A minibinder against a WbqC-like protein from Acuticoccus

The starting design is a helical minibinder of 90 residues that lies against a WbqC-like family protein from Acuticoccus, mainly through its third and fourth helices. Every structure and binding effect described here is calculated, and none is measured.

Target sequence: MRVAVMQPYFYPYMGYFRLIAAVDLFILFDCVQFPRRGRVHRTEVPDHAGGRRWLTLPLAHQPRETRIDGLAFADGAGATFAERLAGVPCLAGEGPPAVAEALRSPLDRPIDYVERNMRAVAGTLGIATPMVRSSGFAVPEDVRQADRIAAIARQVGATHYLNAPGGRGLYSAGFFAGHGLTLEFLAPYDGPNVMMLQSLWREPPDRLAADAAAVTVEPA

Starting binder sequence: MDAYEMAAEIVRDPSRERIRKLIRELRRLSHEERQEQIYEAFRGGGSRREFDARIVAAFVLNALDLGDLFSERRIEARVRRLIRRFRRSR

From helix 3, binder Y39 rests on target V132 and R133, F42 sits against target L25, F137 and V156, and Q35 hydrogen-bonds to target R119. Along helix 4, binder F51, I55, A58, F59, N62 and L66 cover a surface running from target V156 and M1, past D24 and the A128–P130 loop, to the helix bearing R119 and G123. Binder L69 and F70 follow in a loop, and R85 in helix 5 forms a salt bridge with target D24. Each variant is made from the parent, the best design so far, and is compared with it. Replacements are always in the binder.

With F42→Y + L82→F, predicted binding is weaker. In the parent, F42 lies among hydrophobic target side chains, while L82 in helix 5 only grazes target D24. A hydroxyl may be unwelcome among the neighbours of F42, but the variant cannot be placed reliably on the target, and either replacement could be responsible.

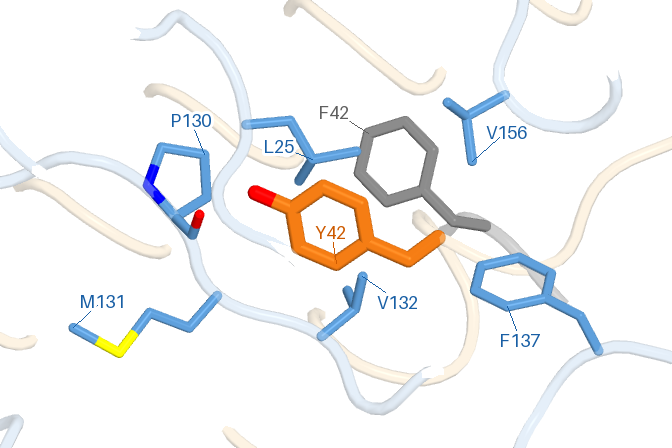
F42→Y near target L25, F137 and V156, with the variant laid onto the parent's pose; the old side chain is gray, the new one orange and target residues blue. Dashes in these pictures mark polar contacts in a single prediction; only those that persist from model to model count as bonds in the text.

F42→Q makes predicted affinity much lower, and the binding arrangement is again uncertain. Glutamine puts a polar amide where a ring lay against target L25, F137 and V156. Since this replacement stands alone, it suggests that the patch needs a nonpolar partner.

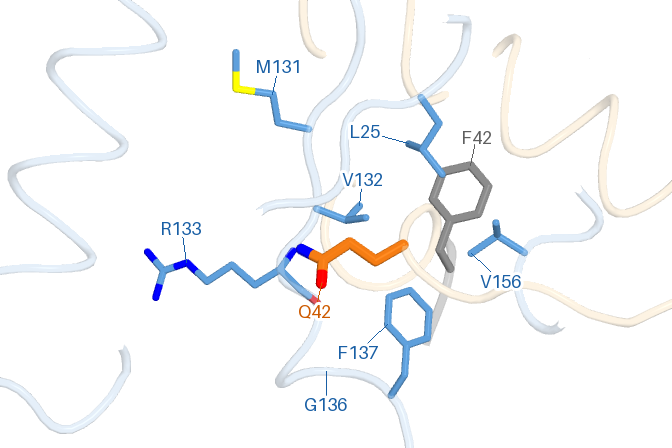
F42→Q among target L25, V132, F137 and V156, with the variant laid onto the parent's pose.

The pair R43→S + L69→T is predicted to be very harmful. Both are loop residues: R43 brushes target G136 and F137, and L69 leans on target G123. Shorter, polar side chains could give up coverage at both places, but with no dependable model of the complex, the cause stays open.

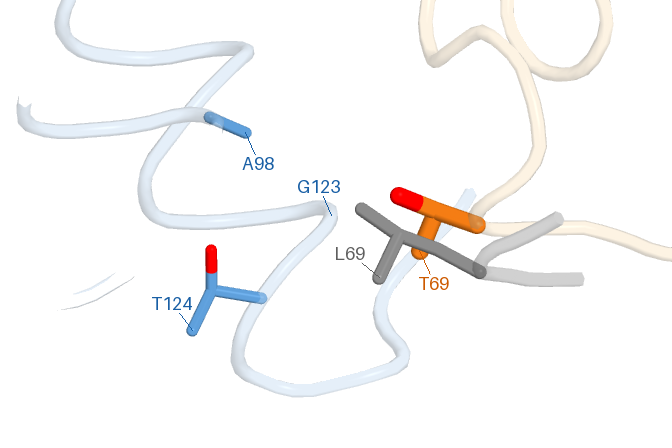
L69→T beside target A98, G123 and T124.

Predicted binding is reduced by N62→D. The parent's asparagine lies on target P130 and hydrogen-bonds to target R119 and the backbone of A128 and T129. Aspartate might seem a good match for arginine, but it lacks the amide NH2 that can donate to backbone carbonyls. That is a plausible explanation, although the variant's position on the target is unresolved.

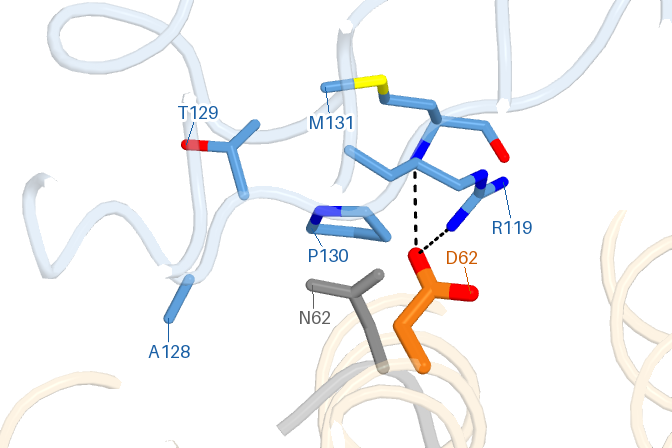
N62→D beside target R119, A128, T129 and P130.

For I38→K + F59→W, the modelled interaction gets much weaker, and no trustworthy arrangement emerges. I38 in helix 3 lightly touches target M131 and V132, and F59 rests on target A128. A charge near nonpolar residues or a larger ring against the loop could each be costly.

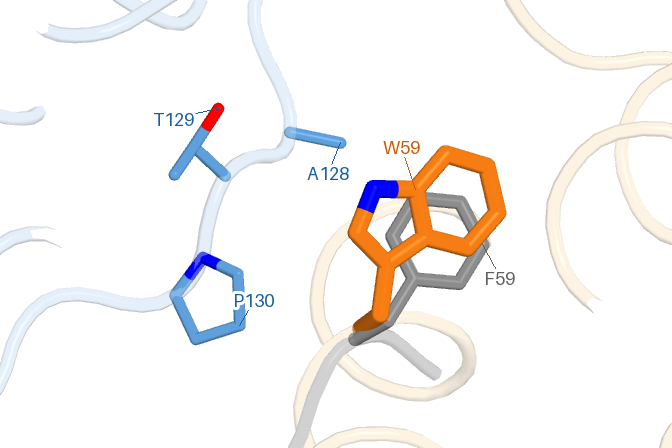
F59→W beside target A128, T129 and P130.

L66→Y gives much higher predicted affinity. Leucine lay against target G123 and A128; tyrosine keeps G123, stretches along target R119 and hydrogen-bonds to its backbone. Glycine has no side chain, so it probably leaves room for a flat ring on the helix surface. Elsewhere, binder Y39, F42 and F70 pick up target F137, M1 and I127 respectively, while F51 leaves target V156. This variant becomes the parent.

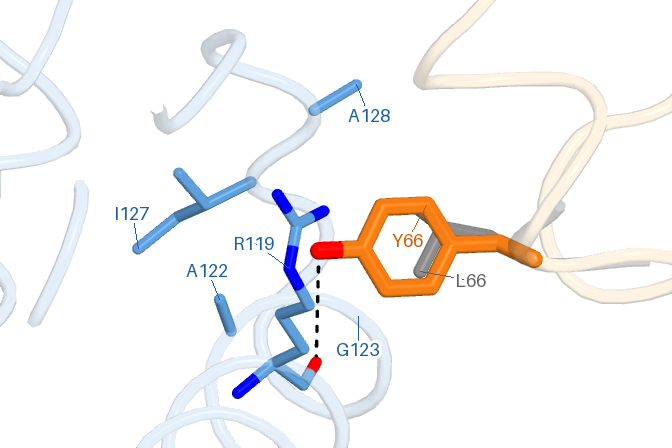
L66→Y beside target R119, A122, G123 and A128.

Predicted binding is far weaker with F51→W. The phenylalanine rested on target G157, whereas tryptophan lies on target Q155 and V156 and hydrogen-bonds to the Q155 backbone. That looks attractive locally, but binder Q35 loses its bond to target R119, and Y39 loses its hold on target G136 and the R133 backbone, though it gains a bond to target E115. The larger ring may shift the way helix 3 sits.

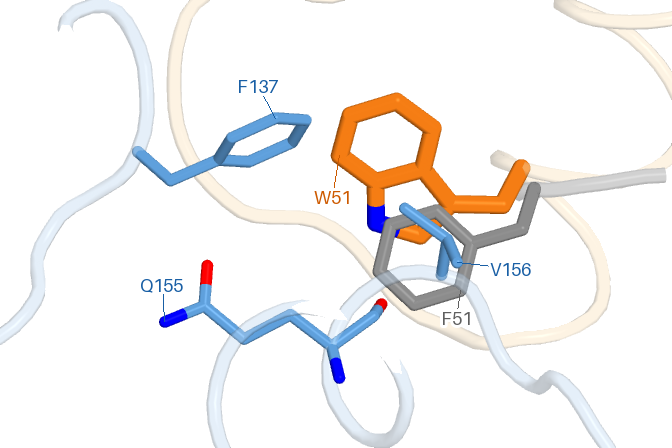
F51→W beside target F137, Q155 and V156, with the old binder laid onto the new pose.

F59→L leaves predicted binding essentially unchanged. Leucine only skims target A128 and P130, where the ring rested on A128, and binder F51 regains target V156. An aromatic ring seems dispensable at 59, but with no clear gain the parent keeps it.

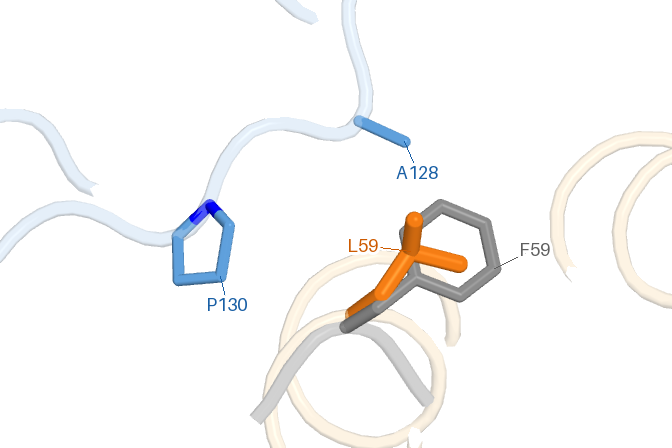
F59→L beside target A128 and P130.

I55→W sharply lowers predicted affinity. Isoleucine sits against target M1 and D24, and tryptophan adds target V3 and L25. However, binder Y39 loses target G136 and F137, F42 loses target M1, and R85 comes close to the like-charged target R2. Extra bulk in helix 4 again appears to disturb helix 3, outweighing the new packing.

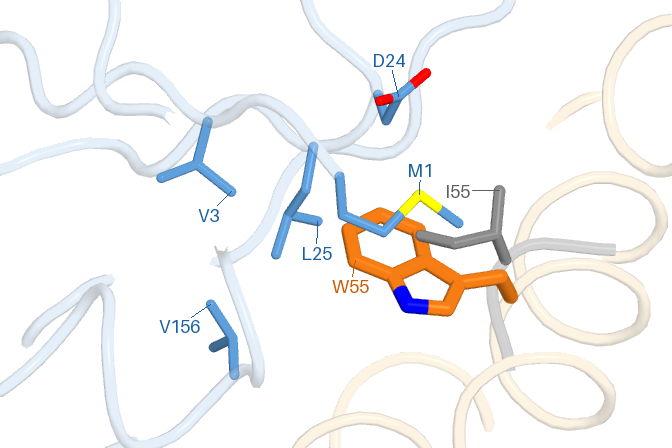
I55→W beside target M1, V3, D24, L25 and V156.

With R74→W + E76→A, predicted binding is stronger. Both positions are in helix 5. R74 hardly reached target G126, whereas tryptophan settles on target A128; position 76 makes no lasting target contact before or after. Binder F51 recovers target V156, while F70 leaves target I127, and Q35 and R78 lose hydrogen bonds to target R119 and the G126 backbone respectively. Covering the small, nonpolar A128 is a reasonable explanation, but neither replacement is tested alone. Both are carried into the new parent.

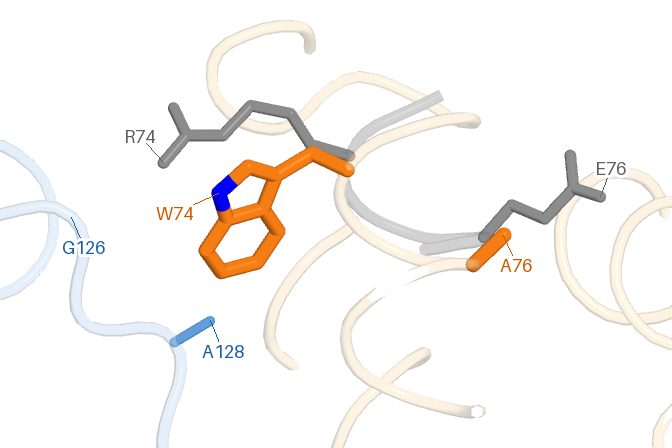
R74→W + E76→A, with target G126 and A128.

A58→F + L69→I makes the modelled interaction much weaker and leaves the binder's placement in doubt. A58 lies directly on target P130, where a ring may not fit. Isoleucine branches closer to the backbone than leucine and may sit differently against target G123. The two effects cannot be separated.

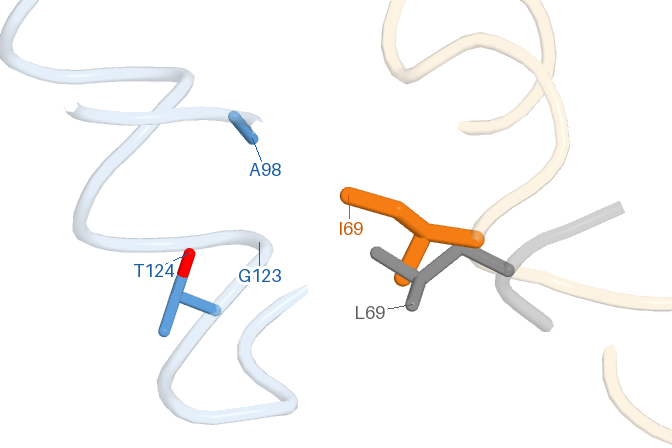
L69→I beside target A98, G123 and T124.

A63→F is predicted to be strongly harmful. This helix 4 alanine makes only glancing contact with target A128. There is no reliable complex to inspect, but crowding is a likely cause: light contact need not mean there is room for a ring.

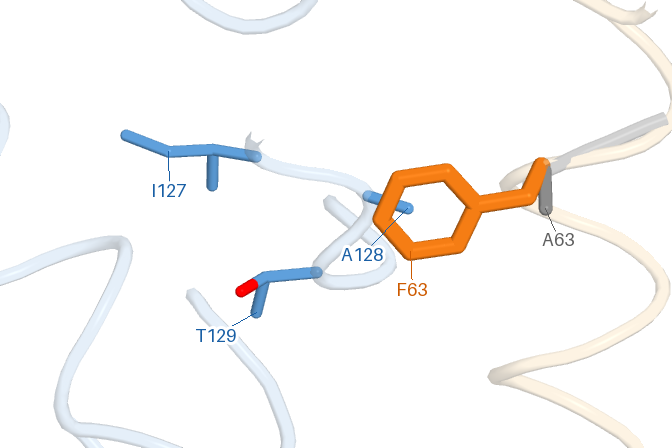
A63→F beside target I127, A128 and T129, with the variant laid onto the parent's pose.

Predicted affinity is far lower for N62→A + F86→L. Alanine still touches target P130 but cannot make the hydrogen bonds to target R119, A128 and T129. Binder I55 also loses target D24, while F70 gains target G123. Position 86 in helix 5 has no persistent target contact either way, so suspicion falls on 62, though the pair cannot prove it.

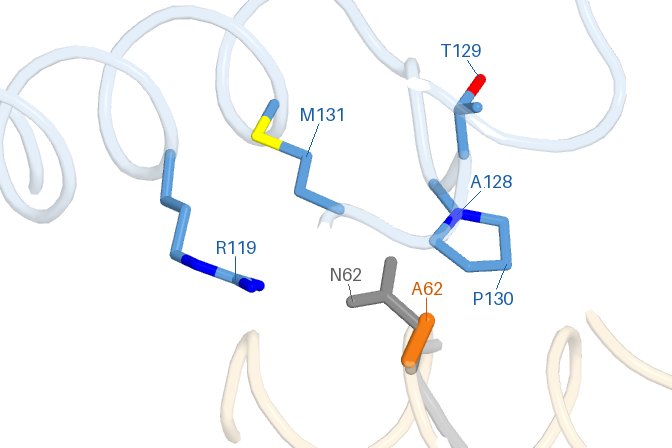
N62→A beside target R119, A128, T129 and P130.

R78→L is predicted to be harmless, with no real benefit. In this parent the arginine has no stable target contact, and leucine just reaches target A128. Binder F59 gains target D24, T129 and P130, while Y66 loses its bond to the target R119 backbone. These changes may offset one another, and the parent stays as it is.

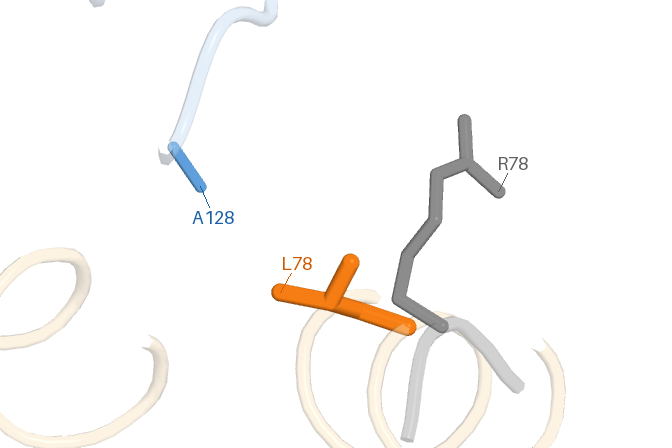
R78→L beside target A128.

After I38→M + F51→M, predicted binding is about the same. M38 lies against target P130 and V132, where isoleucine only grazed V132. M51 keeps target G157 and trades V156 for M1. Flexible nonpolar chains seem acceptable here, though a gain at one position could hide a loss at the other. Neither is kept.

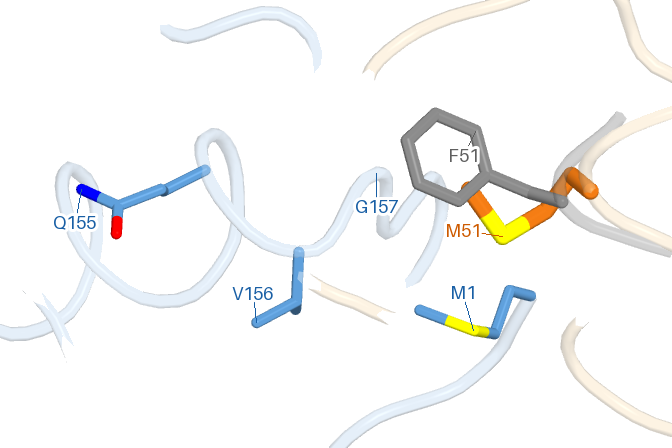
F51→M beside target M1, Q155, V156 and G157.

N62→A by itself greatly reduces predicted binding. Contact with target P130 survives, but the asparagine's hydrogen bonds disappear, along with the contact of binder I55 with target D24 and the bond from Y66 to the target R119 backbone. Removing the amide is therefore enough to cause a large predicted loss without any replacement at 86.

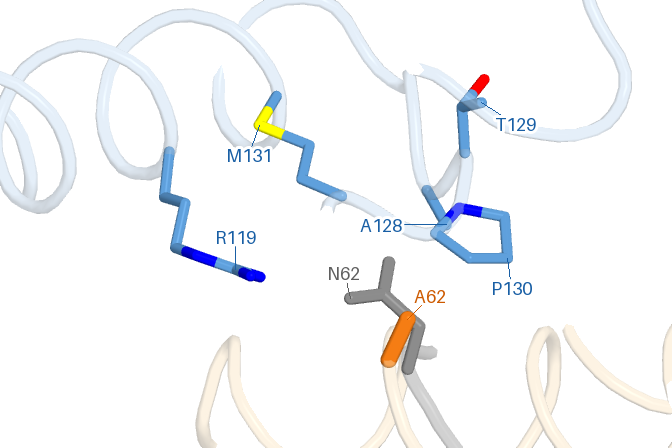
N62→A as a single replacement, with target R119, A128, T129 and P130.

N62→L also makes predicted binding much weaker, and the complex is too uncertain to read. Leucine is close to asparagine in size but has no polar groups to offer target R119 or the loop backbone. Taken with aspartate and alanine, it suggests that the site needs the amide's hydrogen bonding as well as its shape.

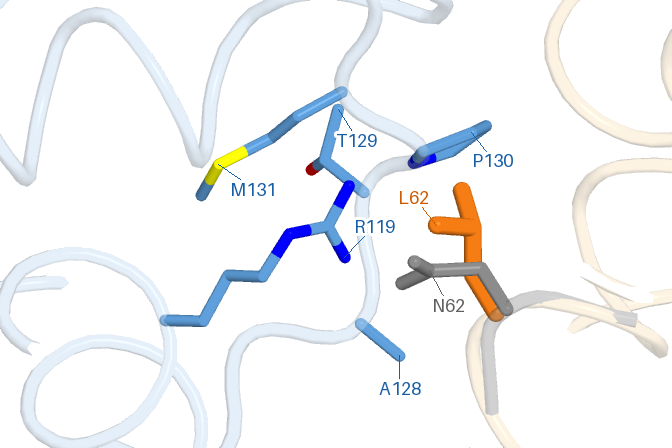
N62→L beside target R119, A128, T129 and P130, with the variant laid onto the parent's pose.

With I55→M + F70→I, predicted affinity drops steeply. M55 keeps target D24 but loses M1, and I70 keeps target A128 but loses G126. Binder F51 moves from target V156 to M1, A58 leaves target P130, and Y66 loses its bond to the target R119 backbone. The fit seems to loosen along helix 4, but neither replacement can be singled out.

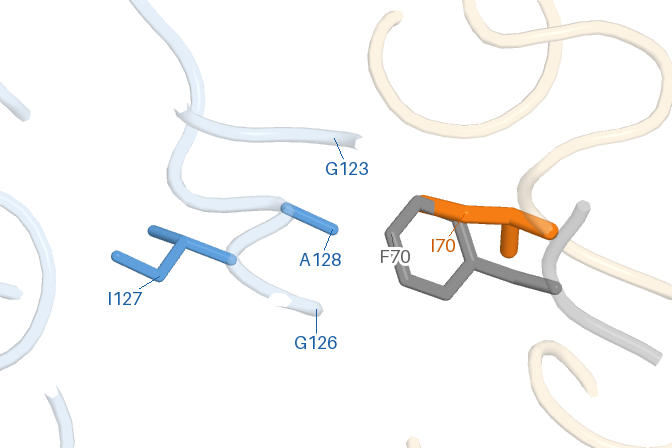
F70→I beside target G123, G126, I127 and A128.

The best design overall carries L66→Y + R74→W + E76→A. Its predicted binding is much stronger than that of the starting design, and its interface is modelled with confidence.

Final binder sequence: MDAYEMAAEIVRDPSRERIRKLIRELRRLSHEERQEQIYEAFRGGGSRREFDARIVAAFVLNALDYGDLFSERWIAARVRRLIRRFRRSR

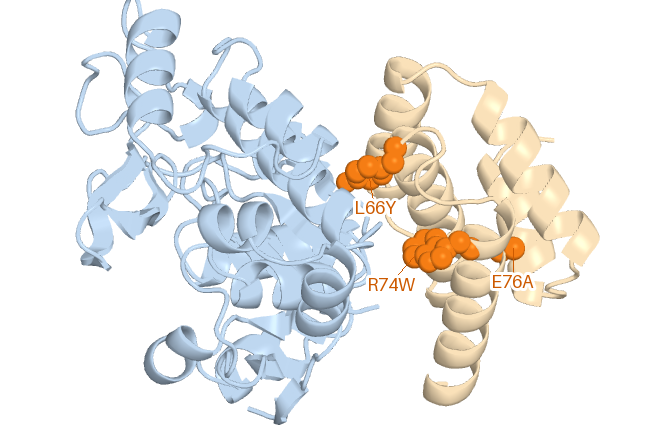
The whole final complex, with the target pale blue, the binder pale orange and the side chains that differ from the start as orange spheres.

The predictions favor a binder that combines close nonpolar packing with a well-placed amide. Phenylalanine at binder 42 suits the patch of target L25, F137 and V156. Asparagine at 62 links target R119 to the backbone of A128 and T129, and tyrosine at 66 covers target R119 and G123. Tryptophan at 74, over target A128, is favored in combination with alanine at 76. Binder Y39, R43, L69, F70 and the salt bridge from R85 to target D24 also belong to the final interface, though their individual contributions are untested.

The predictions also favor restraint along helix 4: medium-sized nonpolar side chains at binder 51, 55 and 59, and alanine at 63 and probably 58. They argue against tryptophan at 51 or 55, a ring at 63, glutamine at 42, and aspartate, alanine or leucine at 62. On this surface, a larger side chain is expected to help only if the rest of the interface stays well seated.